Fitting an antibody to a PemK/MazF toxin

A lone tyrosine stands out in a largely polar site on the target, a type II toxin-antitoxin system PemK/MazF family toxin from Betaproteobacteria. It shares a helix with glutamates, glutamines, an asparagine, an isoleucine and an arginine.

Target sequence: MYEAGSIVLIPFPFSDLSSSKRRPVLMLTTADARNDFIAMPLTSKPQPSPSLALTAGPLPEGGHLPLASWIKTDTAFSLSTTQVIKTLGRISEENRIYCVQQFCRYLRQGR

Starting antibody Fv: VH: EVQLVQSGAEVKKPGASVKVSCKASGYTFTSGYIHWVRQAPGQGLEWMGRISPRNGRTNYAQKFQGRVTMTRDTSISTAYMELSRLRSDDTAVYYCARSPLFYWGQGTLVTVSS VL: QSVLTQPPSVSEAPRQRVTISCSGSSSNFENVLFHWYQQLPGKAPKLLIYYNDERAAGVSDRFSGSKSGTSASLAISGLQSEDEADYYCAALDPNGVGYVFGGGTKLTVL

Predicted starting complex, target first:
């Protein structure tokens, strides 16, 4: 159901399902056998490198991004699909691969 | 090894349609987009559009909107590009390429002449 | 509208270095991802550089890519006769929908 490259909304703080605050994240992976996936956060505030800028509007695999956003490609964390409130859309496989490669480059540098 | 093998060259008259096939092997066909790019003789590369093999969703360059149709058959890992109402300036080599554009088919020459 | 401009041709002597430019026509190229392709006569394009500066598998380290603002550059060092080809830049739409190609640059090794 949830596919790699999906942008999904999670509660903020992201483990608190009763929270009315919601934050978009990019699913780098689909869910594993325990329903966990690796995610990167999105923000509407311009970000320095490493990041990927996305324009507002239709997403290439369906859905819509309401605000211009930046994927923080130096940050990754694990989430459960039980924390997903809704799916906004899905980015291209090209952009998902870019995000993965930027994170790997960042890790190799050790900063 | 990833391969994209295209159908053979075609000669068409103005007003006809052409359908070029692109058979993929060596990877999961539904894991990325198939793009179509053409190149007129002595000219540069021109992006025509793309299709998602997973769900059949397409995006076309505006120049080709209304004349191009991209389809796929996932049971045989094959993408298709059909261009209608052909004219002489559609004479070109037509390429399929896998997204990201890492692997390209060998190209299919379509000649449009009276 | 959205145009990538390359010089039509460049030439340089063997073992020297050449740079091929790719200039975006407007500020909407600030956030795009650039790729570079080599096309030998009669052949399909071959990926050299992707995501601005990543070298494709099997591509010699004589090839390098960079991006500055709305422009990209391909550098080729240690020029060899087999480097004679057409070179194309391409920009990836930030949302990943479509590509724009530059007009291509014919490289001659004198």

Binder residues are marked VH or VL, and numbering runs sequentially along each chain. All structures and outcomes here are computed predictions, plausible but untested by experiment.

Problem: How would you characterise the impact of VL E54F, in CDR-L2, on the bound state?

Solution: The bound state is predicted to be stabilised, and the mutation is kept. VL Glu54 forms a salt bridge with target Arg105, whereas phenylalanine lies across Gln101, Gln102 and Arg105 of the target helix. Covering their carbon-rich stems may be worth more than pairing charges, although the pose also shifts.

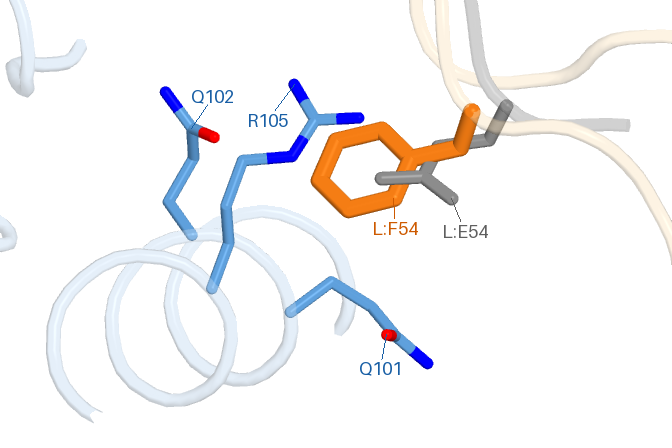
VL E54F beside target Gln101, Gln102 and Arg105, with the old side chain gray, the new one orange and target residues blue. Dashes in these pictures mark polar contacts in a single prediction; the discussion ignores those that don't recur across predictions.

Problem: Does the VL F54L variant bind better or worse than the best design so far?

Solution: Far worse, by prediction, so phenylalanine stays. Leucine still rests against target Arg105 but loses Gln101 and Gln102. Hydrophobicity alone seems insufficient without the ring's broad face.

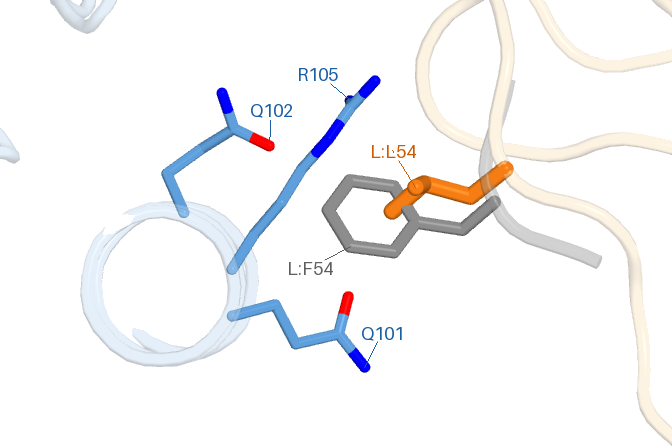
VL F54L with target Gln101, Gln102 and Arg105.

Problem: If VH R50Y/VL F54T were made, would binding suffer?

Solution: Yes, modelled binding suffers, and both are dropped. In CDR-H2, VH Arg50 trades a salt bridge with target Glu61 for a tyrosine that only grazes Pro60. VL Thr54 replaces ring packing with hydrogen bonds to target Gln101 and Arg105, and the pose moves. Either mutation could be responsible.

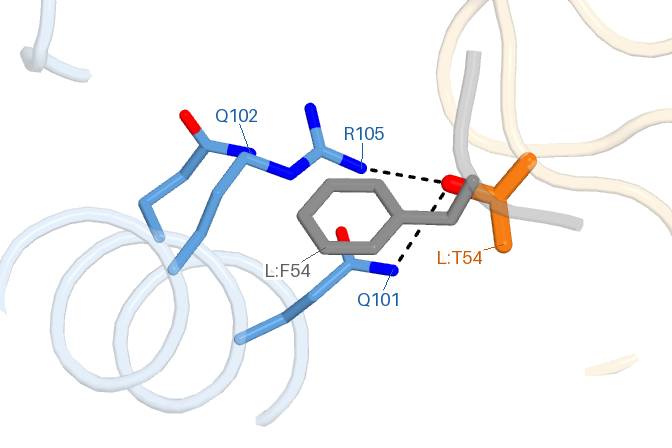
VL F54T with target Gln101, Gln102 and Arg105.

Problem: What does VL L33R/N95D, in CDR-L1 and CDR-L3, do to the bound state?

Solution: The computed bound state is stabilised, and both carry forward. Like the leucine before it, VL Arg33 lies against target Tyr98, but it adds a hydrogen bond to target Asn95. Arginine's long stem and polar tip plausibly suit this double role. VL Asn95 has no lasting contact by this stage, while its aspartate replacement makes backbone hydrogen bonds to target Ser92 and Asn95. The pose shifts, bringing VH Tyr33 against target Glu93 and Glu94. Neither mutation can take sole credit.

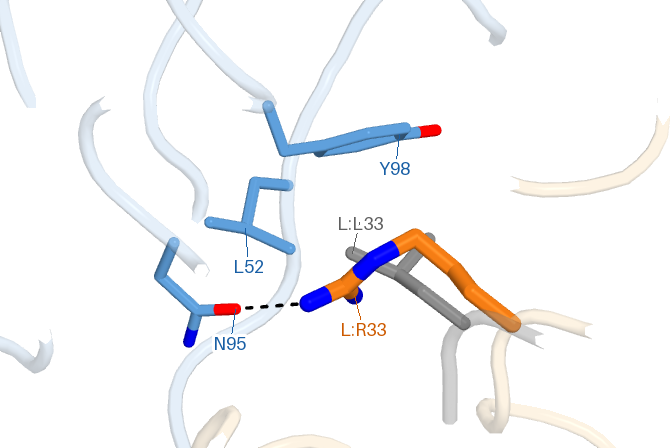
VL L33R with target Leu52, Asn95 and Tyr98.

Problem: I'm deciding whether to order the VH S31H variant. Does it bind better or worse than the best design so far?

Solution: Neither; predicted binding is about the same, and serine stays. This CDR-H1 serine only brushes target Glu93, and histidine finds no stable partner.

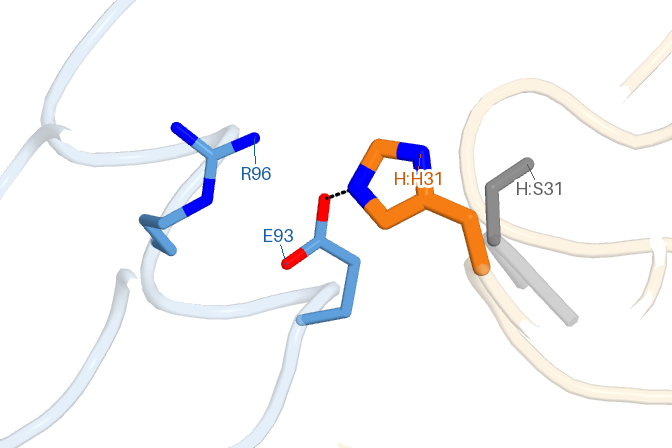
VH S31H with target Glu93 and Arg96.

Problem: Would binding suffer with VL Y50S/Y51V, where the framework meets CDR-L2?

Solution: Yes, it is expected to suffer greatly, so both tyrosines stay. VL Tyr50 packs against target Gln101 and hydrogen-bonds to it, while serine does neither. VL Val51 still touches target Ile97 and Tyr98 but lacks tyrosine's hydrogen bonds to the Glu94 backbone and side chain. VH Tyr33 also loses contacts. The smaller residues probably cannot bridge to these polar partners.

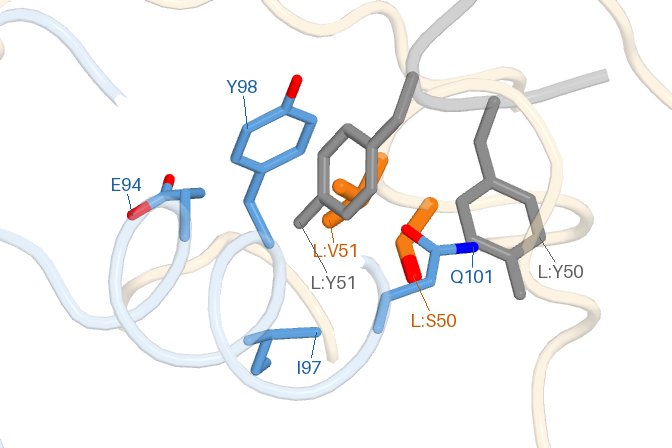
VL Y50S/Y51V with target Glu94, Ile97, Tyr98 and Gln101.

Problem: How does VL Y50T alone affect the bound state?

Solution: It is predicted to be destabilised, and the mutation is discarded. Threonine hardly reaches target Gln101, giving up tyrosine's packing and hydrogen bond, and neighbouring VL Tyr51 loses its bond to the target Glu94 side chain. A hydroxyl apparently helps only if it is placed to meet its partner.

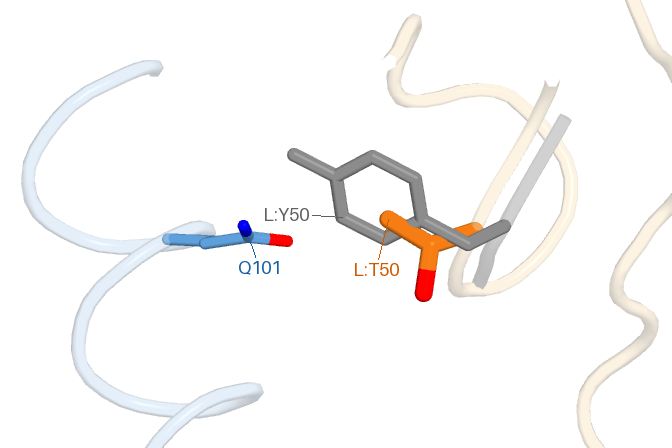
VL Y50T with target Gln101.

Problem: Is VL Y50D/L92I a better or worse binder than the best design so far?

Solution: Neither; computed binding is similar, and the pair is not adopted. VL Asp50 loses the ring's packing but keeps a hydrogen bond to target Gln101, suggesting that this bond is what threonine lacks. In CDR-L3, VL Ile92 has less contact with target Glu94 than leucine does. Gains elsewhere, including a hydrogen bond from VH His35 to that glutamate, may compensate.

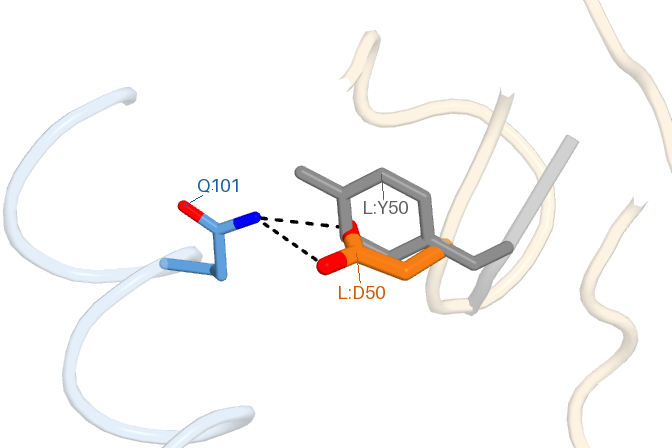
VL Y50D with target Gln101.

Problem: If VH Y33R/VL Y51W were made, would binding suffer?

Solution: Yes, predicted binding falls steeply, and neither is kept. In CDR-H1, VH Tyr33 hydrogen-bonds to target Glu61 and the Glu93 backbone while lying against both residues, Ser92 and Glu94. Arginine offers only a salt bridge to Glu61. VL Trp51 covers more of the target helix than tyrosine but loses the bond to the Glu94 backbone, and CDR-L3 loses backbone hydrogen bonds too. The trial cannot separate these costs.

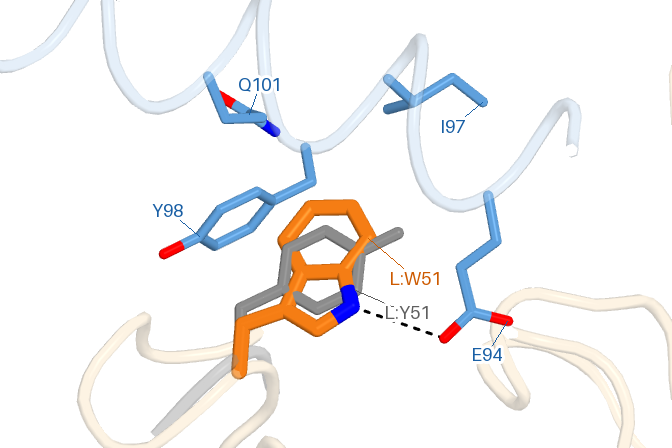
VL Y51W with target Glu94, Ile97, Tyr98 and Gln101.

Problem: How would you characterise the impact of VH Y33T/R57L on the bound state?

Solution: Its modelled stability is essentially unaltered, and the pair is set aside. VH Thr33 only skims target Glu61 and Glu94, but VH Leu57 in CDR-H2 settles against Glu61, which arginine scarcely touches. This packing, with new hydrogen bonds from VH His35 and Asn55, may offset the missing ring.

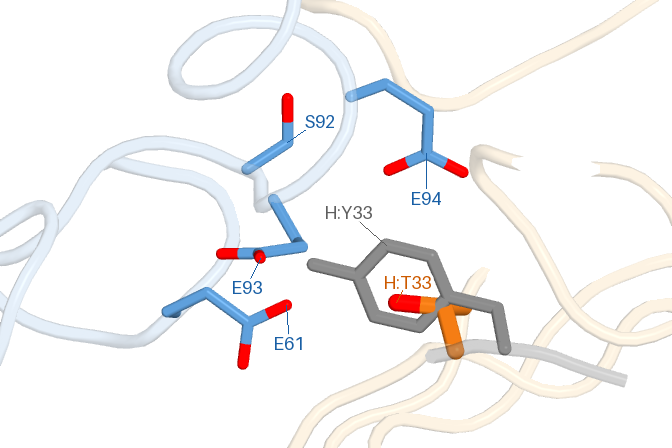
VH Y33T with target Glu61, Ser92, Glu93 and Glu94.

Problem: I'm considering the VL F54D variant. Does it bind better or worse than the best design so far?

Solution: Much worse; expected binding drops sharply, so phenylalanine remains. Aspartate gains a salt bridge to target Arg105 but gives up packing there and on Gln101, which VL Tyr50 also releases. Charge pairing again seems a poor substitute for the ring.

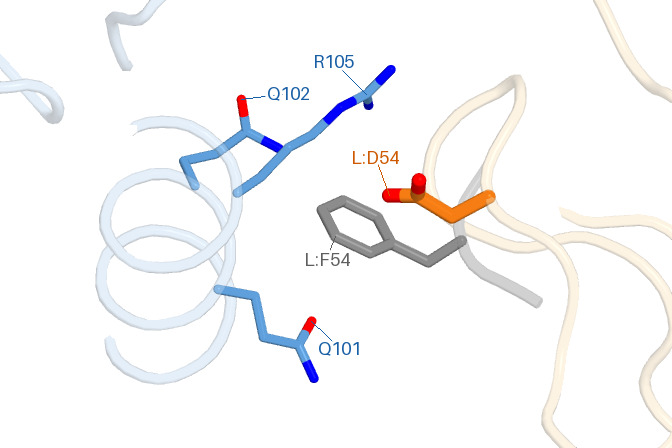
VL F54D with target Gln101, Gln102 and Arg105.

Problem: Would binding suffer with VL V32A/G98S, in CDR-L1 and CDR-L3?

Solution: No, binding is actually predicted to improve, and both are kept. Neither position holds a steady contact with the target before or after, so the contacts do not explain the gain.

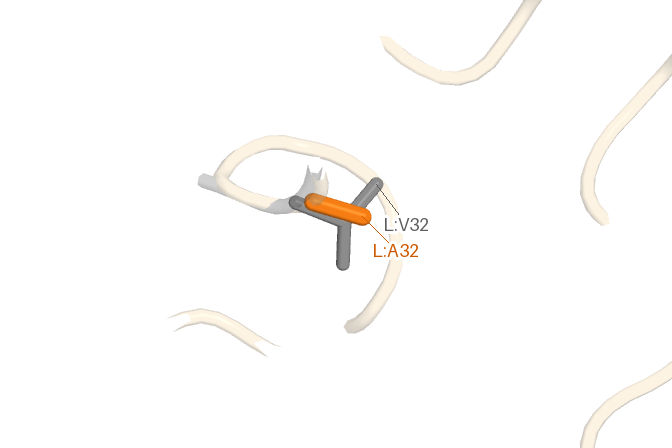
VL V32A, with no target residue near enough to be drawn.

Problem: What is the impact of VH G32Y/Y33T on the bound state?

Solution: Its predicted stability is about the same, and neither is adopted. VH Thr33 again gives up tyrosine's broad contacts, but VH Tyr32 leans on target Glu93, where glycine has no lasting contact. VH His35 and Ser52 gain hydrogen bonds to target Glu94 and Glu61, respectively. Nearby residues appear able to share the work.

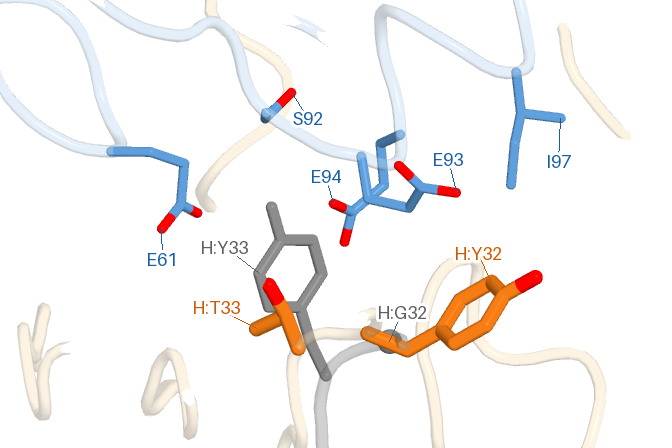
VH G32Y/Y33T with target Glu61, Ser92, Glu93, Glu94 and Ile97.

Problem: Does VH R54N/S99D bind better or worse than the best design so far?

Solution: Far worse in the model, and both are rejected. In CDR-H2, VH Arg54 forms salt bridges with target Glu3 and Glu61 despite resting against the like-charged Arg90, whereas asparagine merely grazes Glu3. In CDR-H3, VH Ser99 hydrogen-bonds to target Glu94. Aspartate loses that bond and puts negative charge near target Glu93 and Glu94, which probably repel it.

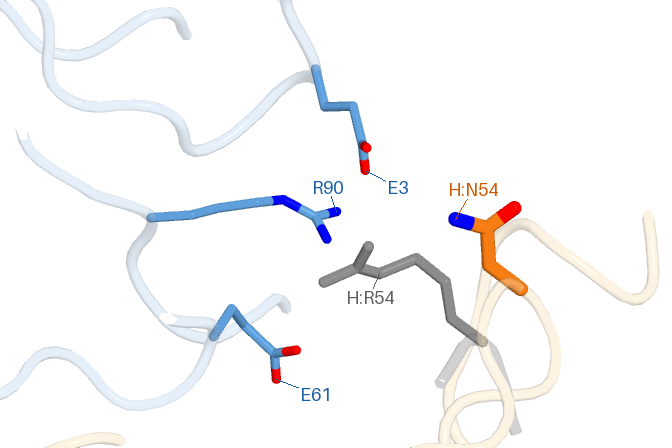
VH R54N with target Glu3, Glu61 and Arg90.

Problem: If VH R54N/VL F54E were made, would binding suffer?

Solution: Yes, computed binding suffers, and neither carries forward. The VH Arg54 salt bridges vanish again. VL Glu54 keeps contact with target Gln101 and Arg105, adding a hydrogen bond and a salt bridge, but VL Tyr50 loses its hold on Gln101. The milder decline hints that VH S99D adds to the previous trial's loss, though VH R54N is never tested alone.

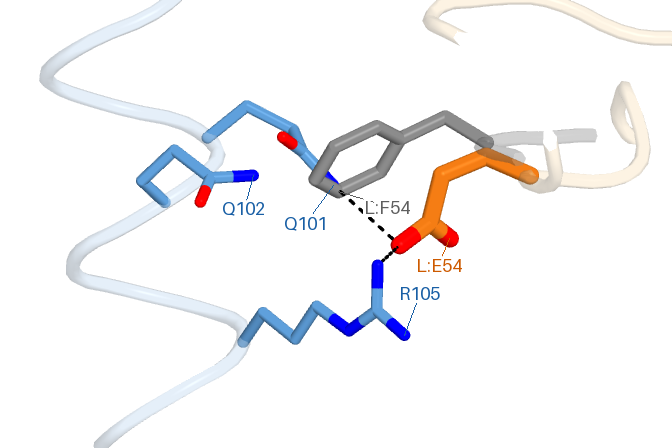
VL F54E with target Gln101, Gln102 and Arg105.

The best design overall carries VL V32A/L33R/E54F/N95D/G98S. It is predicted to bind far better than the start, with a confidently modelled interface.

Final sequence: VH: EVQLVQSGAEVKKPGASVKVSCKASGYTFTSGYIHWVRQAPGQGLEWMGRISPRNGRTNYAQKFQGRVTMTRDTSISTAYMELSRLRSDDTAVYYCARSPLFYWGQGTLVTVSS VL: QSVLTQPPSVSEAPRQRVTISCSGSSSNFENARFHWYQQLPGKAPKLLIYYNDFRAAGVSDRFSGSKSGTSASLAISGLQSEDEADYYCAALDPDGVSYVFGGGTKLTVL

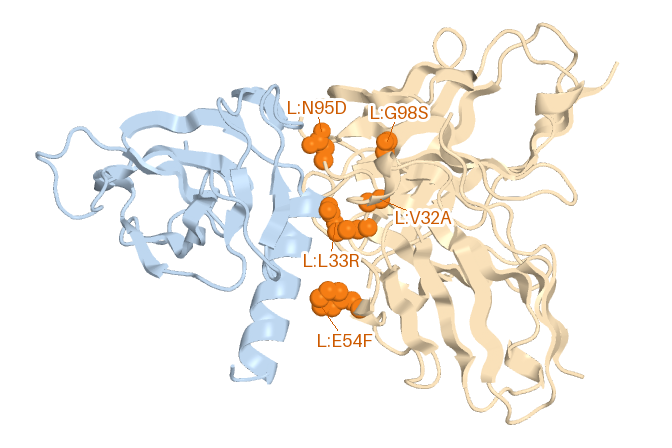
The whole final complex, with the target pale blue, the binder pale orange and side chains that differ from the start as orange spheres.

The predictions favor aromatic side chains along the target helix: VL Phe54 over Gln101 and Arg105, and VL Tyr51 against Ile97 and Tyr98 while bonding to Glu94. VL position 50 appears to need a hydrogen bond to target Gln101, which tyrosine supplies, and VL Asp53 provides the salt bridge to target Arg105. VL Arg33 and Asp95 are favored together around target Asn95, and VL Ala32 and Ser98 help as a pair without steady contacts.

At the target's acidic patch of Glu3, Glu61, Glu93 and Glu94, the predictions favor hydrogen-bond donors and well-placed positive charge, as in VH Tyr33, Arg54 and Ser99 and VL Tyr99, backed by packing from VH Pro100 and VL Leu92. VH Tyr33 seems replaceable when its neighbours compensate. The predictions argue against leucine or acidic residues at VL 54, against side chains at VL 50 that miss target Gln101 and, less certainly, against an acid at VH 99. A new salt bridge that costs broad ring packing is a poor trade in these models.